# Side-chain swaps in a nanobody against an Actinomycetes phosphohydrolase

A proline, one residue from the end of the chain, is the landmark of the site examined here on a phosphohydrolase from Actinomycetes. It sits in a short terminal loop, beside helices that present both hydrophobic and charged side chains. The binder is a nanobody, and each trial alters the working design, meaning the best design so far. All complexes described here are models, and the binding outcomes are predicted from them rather than measured.

Target sequence: MSSMGDRWAHVLAVGSLAAKLAAQTRHVPDVVVAAAWLHDIGYAPHVRSSGFHPVDGADFLAARHAPSELVSLVAYHSGAAYEAEERGLAAKLAAFGEPEQTNLDMLTLVDMSTGPTGIRVSVHQRLAEILTRYDTDHPVHRAITRSRESLIESCVRAARLLDLSDEWVFAPV

Starting nanobody: QVQLQESGGGLVQAGGSLRLSCAASGSSVSGAVVGWYRQAPGKQREFVAISWGGSIHYAGSVKGRFTISRDNAKNTVYLQMNSLEPEDTAVYYCNVFLKGKNYWGQGTQVTVSA

Folding the sequences together gives this model.
């Protein structure tokens, strides 16, 4: 029960953060804000299919004729390509096409800056928290271990594009 | 309960070096996110360095001059500060994030004279 409430709190906070940043700059496109609200939709019971939420969410949105960039952002969010490899789903993910990198970086920034209860966190704190939830042989754990530098670099690129300080990315809460 | 004790601060001339230590007790820092932050009088706390699982990042103002490291056997985090500048003058705080909680030391004063 609390984990379902935590997921909702996380999604609300990620979407709200993206919207707040978009209000501060023209560099955050509407599609990134939409992706922030929708990135975890693949966890919903009526959406879940393969059990890999980026793909399940993307399939759901594609079936409802969402714009291709939105579908791609949901499919590829927060290092999903690494996890897809660990799950043997790389071909399925590749079928969606890659999103624009700057859009993906901004989505990664807001997702990785938001803790499981919706509180702002550093990117290192976020990644460390994810690793504590999964055993070392779990696909998520292996994916994050392989992608952590790429995800941190993605956050730094987005922050620089948005004229945000290192403090914004790395400050603990 | 994790307790952190910083040491190694002091007065140093510009261009000099200091090594800060942060001894942890109550839990191992082996899997923790560890970092150094600083606060000059009248300013907001500023990120300096962060380390987690081999991943290390520095604030742009200290990159190339400062090095974060840890010795898991001694349960201690370090900040080696080289080529110090007056702008580095601040209270330096050790931070450990473990199991969803932040732990802070009391801080150690670093003063860099011109």
């Amino acid at each position: 029960m609390s984990s379902m409430g935590d997921r909702w709190a996380h999604v609300l906070a990620v979407g709200s953060l993206a919207a707040k940043l978009a209000a501060q700059t023209r560099h955050v496109p509407d599609v990134v804000v939409a992706a922030a609200w929708l990135h975890d939709i693949g966890y919903a019971p009526h959406v879940r299919s393969s059990g890999f939420h980026p793909v399940d969410g993307a399939d759901f949105l594609a079936a409802r004729h969402a714009p291709s960039e939105l579908v791609s952002l949901v499919a590829y969010h927060s290092g999903a390509a690494y996890e897809a490899e660990e799950r043997g789903l790389a071909a399925k993910l590749a079928a969606f096409g890659e999103p624009e990198q700057t859009n993906l970086d901004m989505l990664t920034l807001v997702d990785m800056s938001t803790g499981p209860t919706g509180i702002r966190v550093s990117v290192h704190q976020r990644l460390a928290e994810i690793l504590t939830r999964y055993d070392t042989d779990h696909p998520v754990h292996r994916a994050i271990t392989r992608s952590r530098e790429s995800l941190i670099e993605s956050c730094v690129r987005a922050a620089r594009l948005l004229d945000l300080s290192d403090e914004w990315v790395f400050a603990p809460v | 309960q994790v307790q952190l004790q910083e040491s190694g601060g002091g007065l140093v001339q510009a261009g000099g070096s200091l090594r800060l230590s942060c001894a942890a007790s109550g839990s191992s820092v082996s899997g923790a996110v560890v970092g150094w932050y600083r606060q000059a009088p009248g300013k907001q706390r500023e990120f300096v360095a962060i380390s987690w699982g081999g991943s290390i990042h520095y604030a742009g103002s200290v990159k190339g001059r400062f090095t974060i490291s840890r010795d898991n056997a001694k349960n201690t985090v370090y900040l080696q500060m080289n080529s110090l500048e007056p702008e580095d003058t601040a209270v330096y705080y050790c931070n450990v994030f473990l199991k969803g909680k932040n732990y802070w030391g009391q801080g150690t004063q670093v003063t860099v004279s011109a």

Residues are numbered sequentially along each chain, not by an antibody convention. At the start, the nanobody's CDR2 loop lies against the target's helices, while CDR3 and several framework residues meet the terminal loop.

## Trial 1: serine in place of Phe97, aspartate in place of Asn102

Both swaps fall in CDR3, where Phe97 rests against target Gln125 and Asn102 hydrogen-bonds to that glutamine and to the backbone of target Val173. Predicted binding is much weaker, and the variant cannot be placed reliably on the target. Lost aromatic packing or the loss of the amide's hydrogen-bond donor could each be responsible.

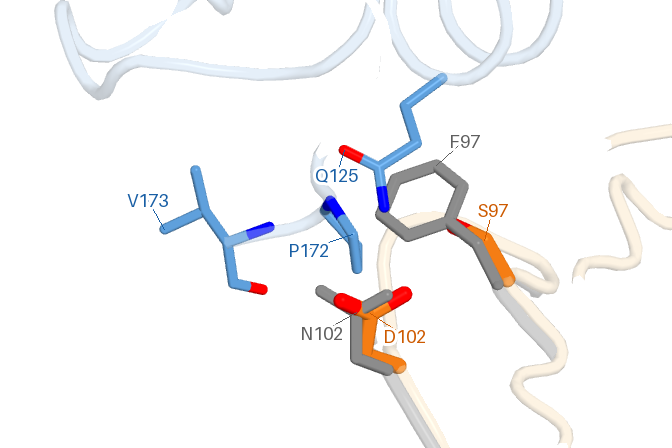
Ser97 and Asp102 are laid onto the earlier pose near target Gln125, Pro172 and Val173, with old side chains gray, new ones orange and target residues blue. The close-ups each come from a single predicted structure, whose polar contacts are dashed; some don't hold up in repeat predictions, and the text doesn't count them.

## Trial 2: leucine in place of Ile56, aspartate in place of Asn102

The same swap at Asn102 now accompanies one at Ile56, a CDR2 residue that only grazes target Glu149. The modelled interaction gets much weaker, leaving no dependable pose. Aspartate is common to both trials, which suggests that the neutral amide matters, although this swap is never tested alone.

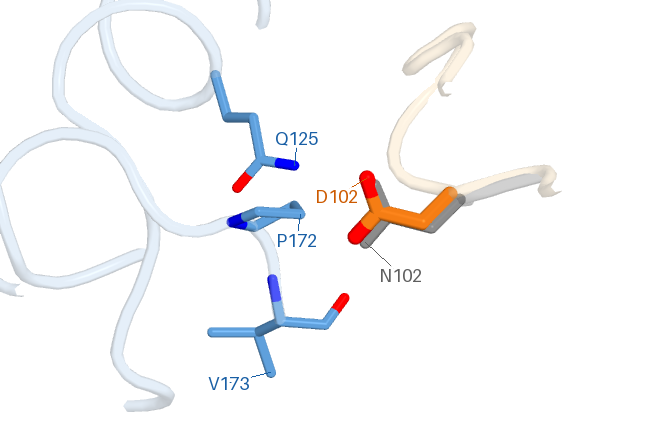
Aspartate in place of Asn102 is laid onto the earlier pose beside target Gln125, Pro172 and Val173.

## Trial 3: isoleucine in place of Val33, aspartate in place of Trp52

Val33 in CDR1 touches target His124, and Trp52 in CDR2 spreads across target His124, Leu127, Ala128, Leu131 and Arg148. The pair is predicted to destabilize the complex greatly, and no clear arrangement emerges. A small, charged aspartate probably cannot cover this largely hydrophobic patch, though crowding by isoleucine may contribute.

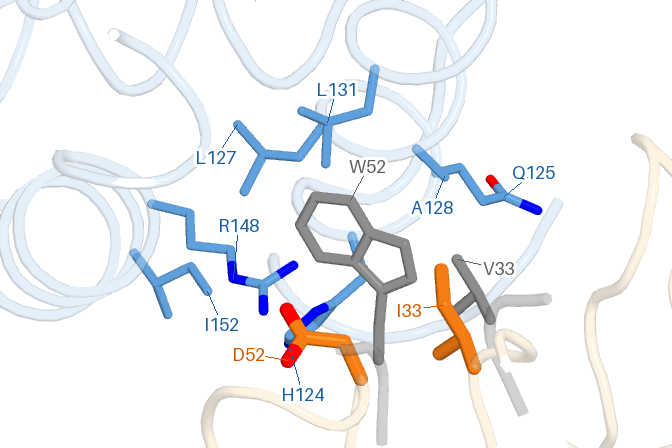
Asp52 and Ile33 replace tryptophan and valine near target His124, Leu127, Ala128, Leu131 and Arg148.

## Trial 4: tyrosine in place of Trp52, tryptophan in place of Asn95

Trp52 covers the helical patch just described, while Asn95 in CDR3 lies against target Pro172. Predicted binding is far weaker, with no trustworthy contacts to inspect. Tyrosine may cover too little of the patch, or tryptophan may be too bulky beside the proline.

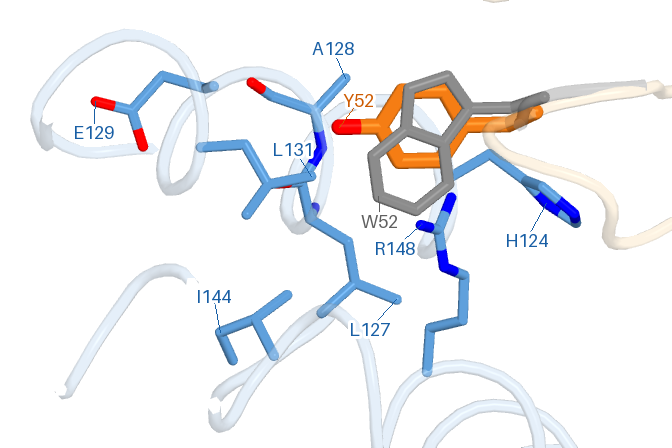
Tyrosine in place of Trp52 is overlaid on the earlier pose, with target His124, Leu127, Leu131 and Arg148.

## Trial 5: arginine in place of Val33

This single swap changes the small CDR1 side chain that meets target His124. The modelled interaction becomes much weaker, and the nanobody finds no convincing position. Here the loss belongs to one residue: a long, charged arginine seems ill suited to the space that valine occupies.

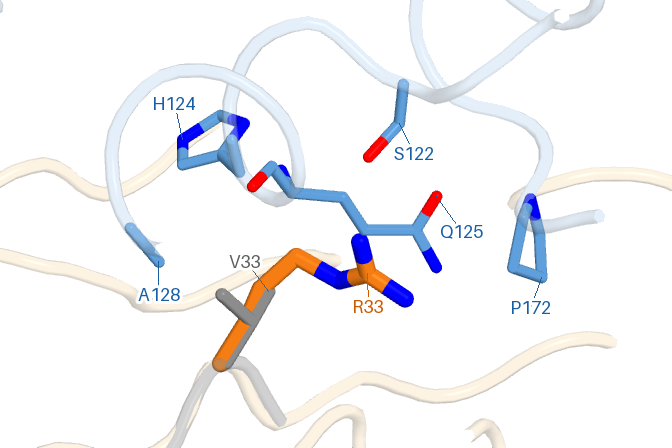
Arginine in place of Val33 is laid onto the earlier pose among target His124, Gln125, Ala128 and Pro172.

## Trial 6: leucine in place of Ala59, serine in place of Phe97

Ala59 in CDR2 brushes target Asp166, and Phe97 leans on target Gln125. Together the swaps are predicted to destabilize the complex severely, and its geometry becomes uncertain. A second large loss involving Ser97 points toward a need for the ring, without clearing leucine.

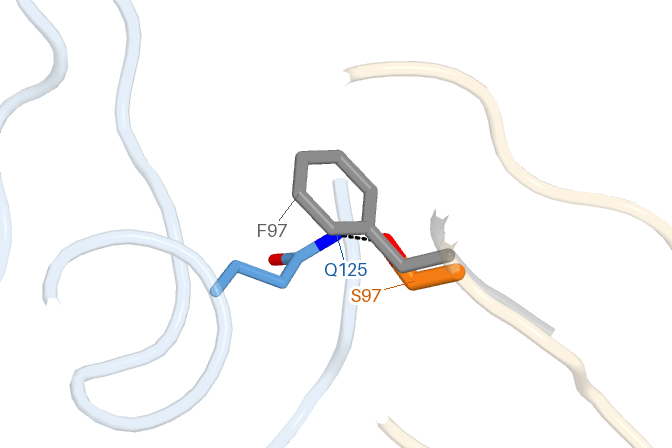
Serine in place of Phe97 is shown beside target Gln125.

## Trial 7: aspartate in place of Ala59, tyrosine in place of Phe97

The same two positions, next to target Asp166 and Gln125 respectively, receive different side chains. Predicted binding is weaker, so the starting nanobody remains the working design. Tyr97 keeps the glutamine contact and also reaches target Ala128, but Asp59 brings a negative charge close to target Asp166. Repulsion between the carboxylates plausibly outweighs any benefit from the added packing.

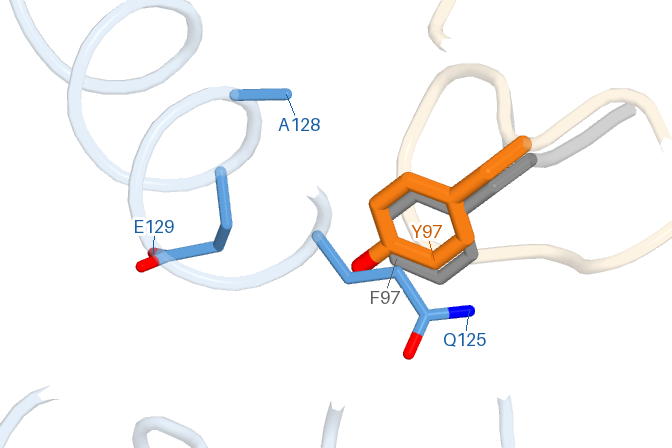
Tyrosine in place of Phe97 is shown with target Gln125, Ala128 and Glu129.

## Trial 8: leucine in place of Gly53

Gly53 in CDR2 makes a backbone hydrogen bond to target Arg148. With leucine, the modelled interaction gets stronger, and this variant becomes the working design. The hydrogen bond persists and the new side chain lies against the arginine, although binder His57 loses contact with target Ile152. The gain likely comes from nonpolar packing, for which arginine's hydrocarbon stem offers a suitable surface.

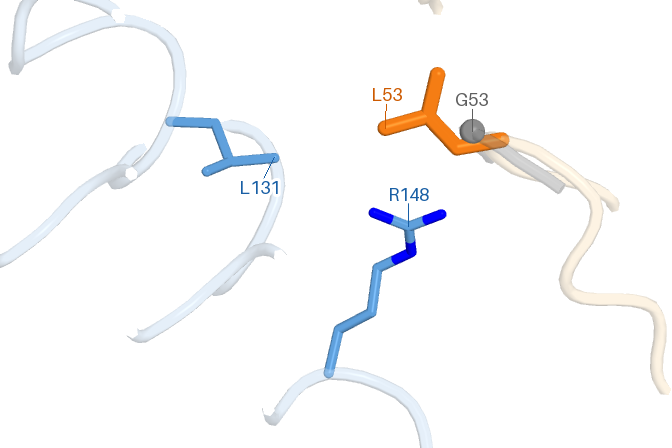
Leucine in place of Gly53 appears with target Leu131 and Arg148.

## Trial 9: glutamine in place of His57, phenylalanine in place of Asn102

His57 in CDR2 sits against target Phe170, while Asn102 links target Gln125 and Val173 through hydrogen bonds. Predicted binding is much weaker, and no pose is well supported. Glutamine gives up a ring and phenylalanine cannot make the amide's bonds, so either may account for the loss.

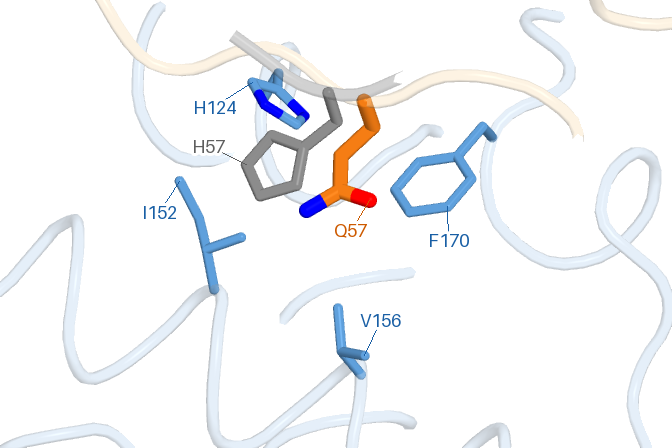
Glutamine in place of His57 is shown with target His124, Ile152, Val156 and Phe170.

## Trial 10: leucine in place of Ile50

Ile50 in CDR2 contacts target His124. Predicted binding is essentially unchanged, and isoleucine stays. Leucine retains the histidine contact and adds one with target Phe170, yet the two similarly sized hydrophobic side chains appear to serve about equally well.

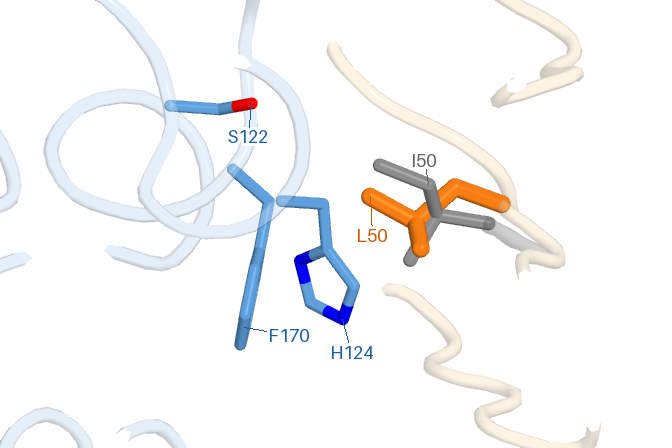
Leucine in place of Ile50 appears with target Ser122, His124 and Phe170.

## Trial 11: tyrosine in place of both Asn95 and Phe97

Asn95 meets target Pro172, and Phe97 meets target Gln125. The two swaps are predicted to stabilize the complex, and both join Leu53 in the working design. Tyr95 stays on the proline, while Tyr97 spans target Gln125 and Ala128. Elsewhere, binder Ile50 reaches target Phe170, binder His57 regains target Ile152, and binder Gly60 forms a backbone hydrogen bond to target Asp166.

Aromatic rings often pair well with proline, which may explain part of the gain, but neither tyrosine is tested alone. The result also supports the inference that Asp59 is the liability in trial 7.

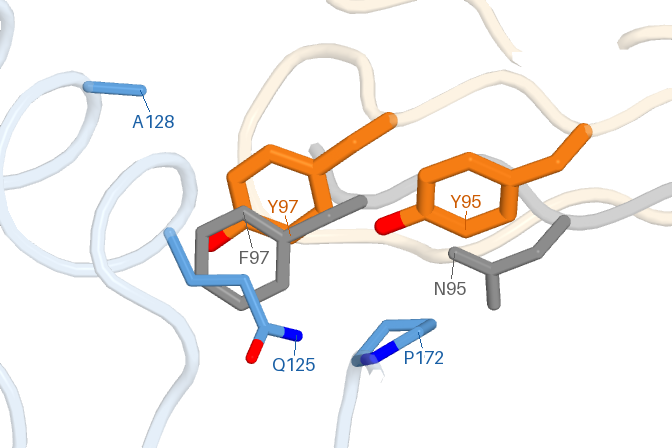
Tyrosines in place of Asn95 and Phe97 are shown with target Gln125, Ala128 and Pro172.

## Trial 12: histidine in place of Ile50, phenylalanine in place of Trp52

Ile50 now touches target His124 and Phe170, and Trp52 still covers its helical patch. The modelled interaction gets far weaker, with no settled placement. Histidine adds polarity at a packing position, and phenylalanine offers less surface than tryptophan. Every replacement of Trp52 accompanies a large loss, suggesting that the full indole matters, though each comes with a second swap.

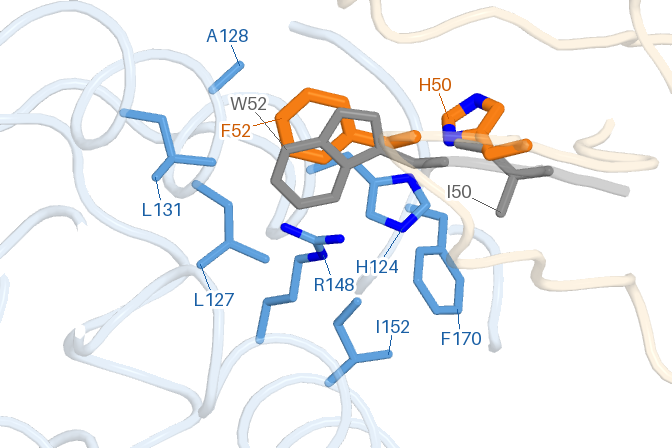
His50 and Phe52 replace isoleucine and tryptophan near target His124, Leu127, Leu131, Arg148 and Phe170.

## Trial 13: arginine in place of both Tyr95 and Tyr97

Tyr95 rests on target Pro172, and Tyr97 on target Gln125 and Ala128. The arginines are predicted to destabilize the complex greatly, and their contacts cannot be assigned. Two flexible, positive side chains are probably poor substitutes for rings against these uncharged residues.

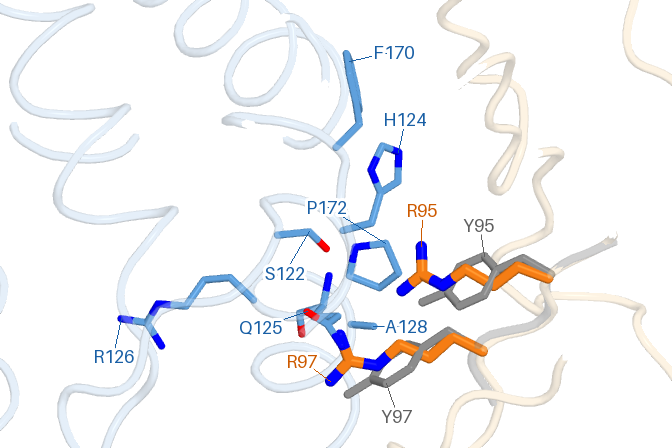
Arginines in place of Tyr95 and Tyr97 are overlaid on the earlier pose near target Gln125, Arg126, Ala128 and Pro172.

## Trial 14: leucine in place of Val29

Val29 in CDR1 has no persistent contact with the target. The modelled interaction stays about the same, and the swap is not kept. Leucine makes no lasting contact either, as expected of a position outside the interface.

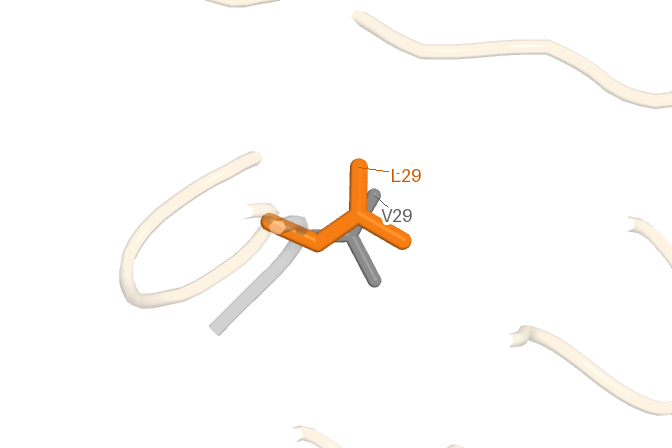
Leucine in place of Val29 is shown, with no target residue near enough to draw.

## Trial 15: threonine in place of Ile56, histidine in place of Tyr95

In the working design, Ile56 lacks a consistent partner on the target, while Tyr95 lies against target Pro172. Predicted binding is stronger, and both swaps are kept. His95 preserves the proline contact, Thr56 remains without a steady partner, and binder His57 gains a hydrogen bond to target Glu149. The smaller ring may fit better, or threonine may help reposition its neighbour; the contacts do not settle which.

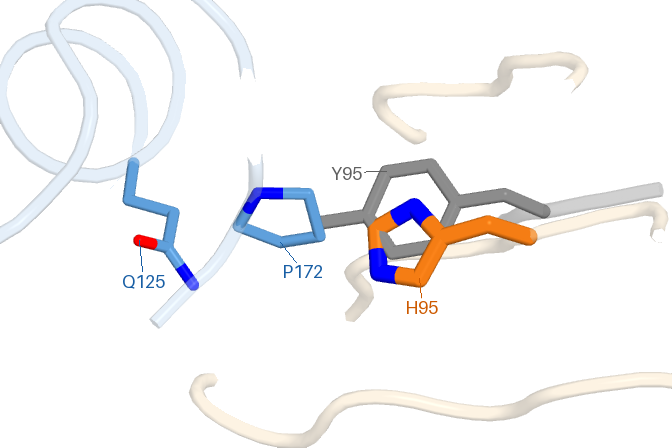
Histidine in place of Tyr95 appears with target Gln125 and Pro172.

## The resulting design

The best design overall comes from trial 15 and carries Leu53, Thr56, His95 and Tyr97. Its predicted binding is much stronger than that of the starting nanobody, and its interface is modelled with confidence.

Final nanobody: QVQLQESGGGLVQAGGSLRLSCAASGSSVSGAVVGWYRQAPGKQREFVAISWLGSTHYAGSVKGRFTISRDNAKNTVYLQMNSLEPEDTAVYYCHVYLKGKNYWGQGTQVTVSA

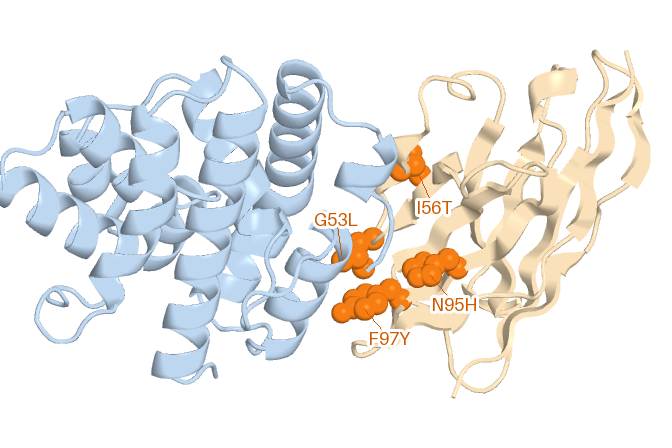
The whole final complex shows the target in pale blue and the binder in pale orange, with side chains that differ from the start as orange spheres.

## What this target wants from a binder

On the helices, the predictions favor tryptophan at binder position 52, covering target His124, Leu127, Ala128 and Leu131, with leucine at 53 against target Arg148. Compact hydrophobic side chains suit the surroundings of target His124: valine at 33, and isoleucine or leucine at 50. Polar residues serve the acidic edge, where binder Ser55 and His57 hydrogen-bond to target Glu149, and His57 also to target Glu153.

Toward the terminal loop, they favor histidine or tyrosine at binder position 95 against target Pro172, an aromatic ring at 97, and asparagine at 102 to bridge target Gln125 and Val173. Binder framework residues Tyr37, Phe47 and Trp104 also contact the target's last stretch, though no trial tests them.

The predictions argue most directly against arginine at binder position 33. With the caution owed to paired swaps, they also discourage shrinking Trp52, replacing Asn102, putting serine at 97 or arginines at 95 and 97, and placing an acid at 59 beside target Asp166.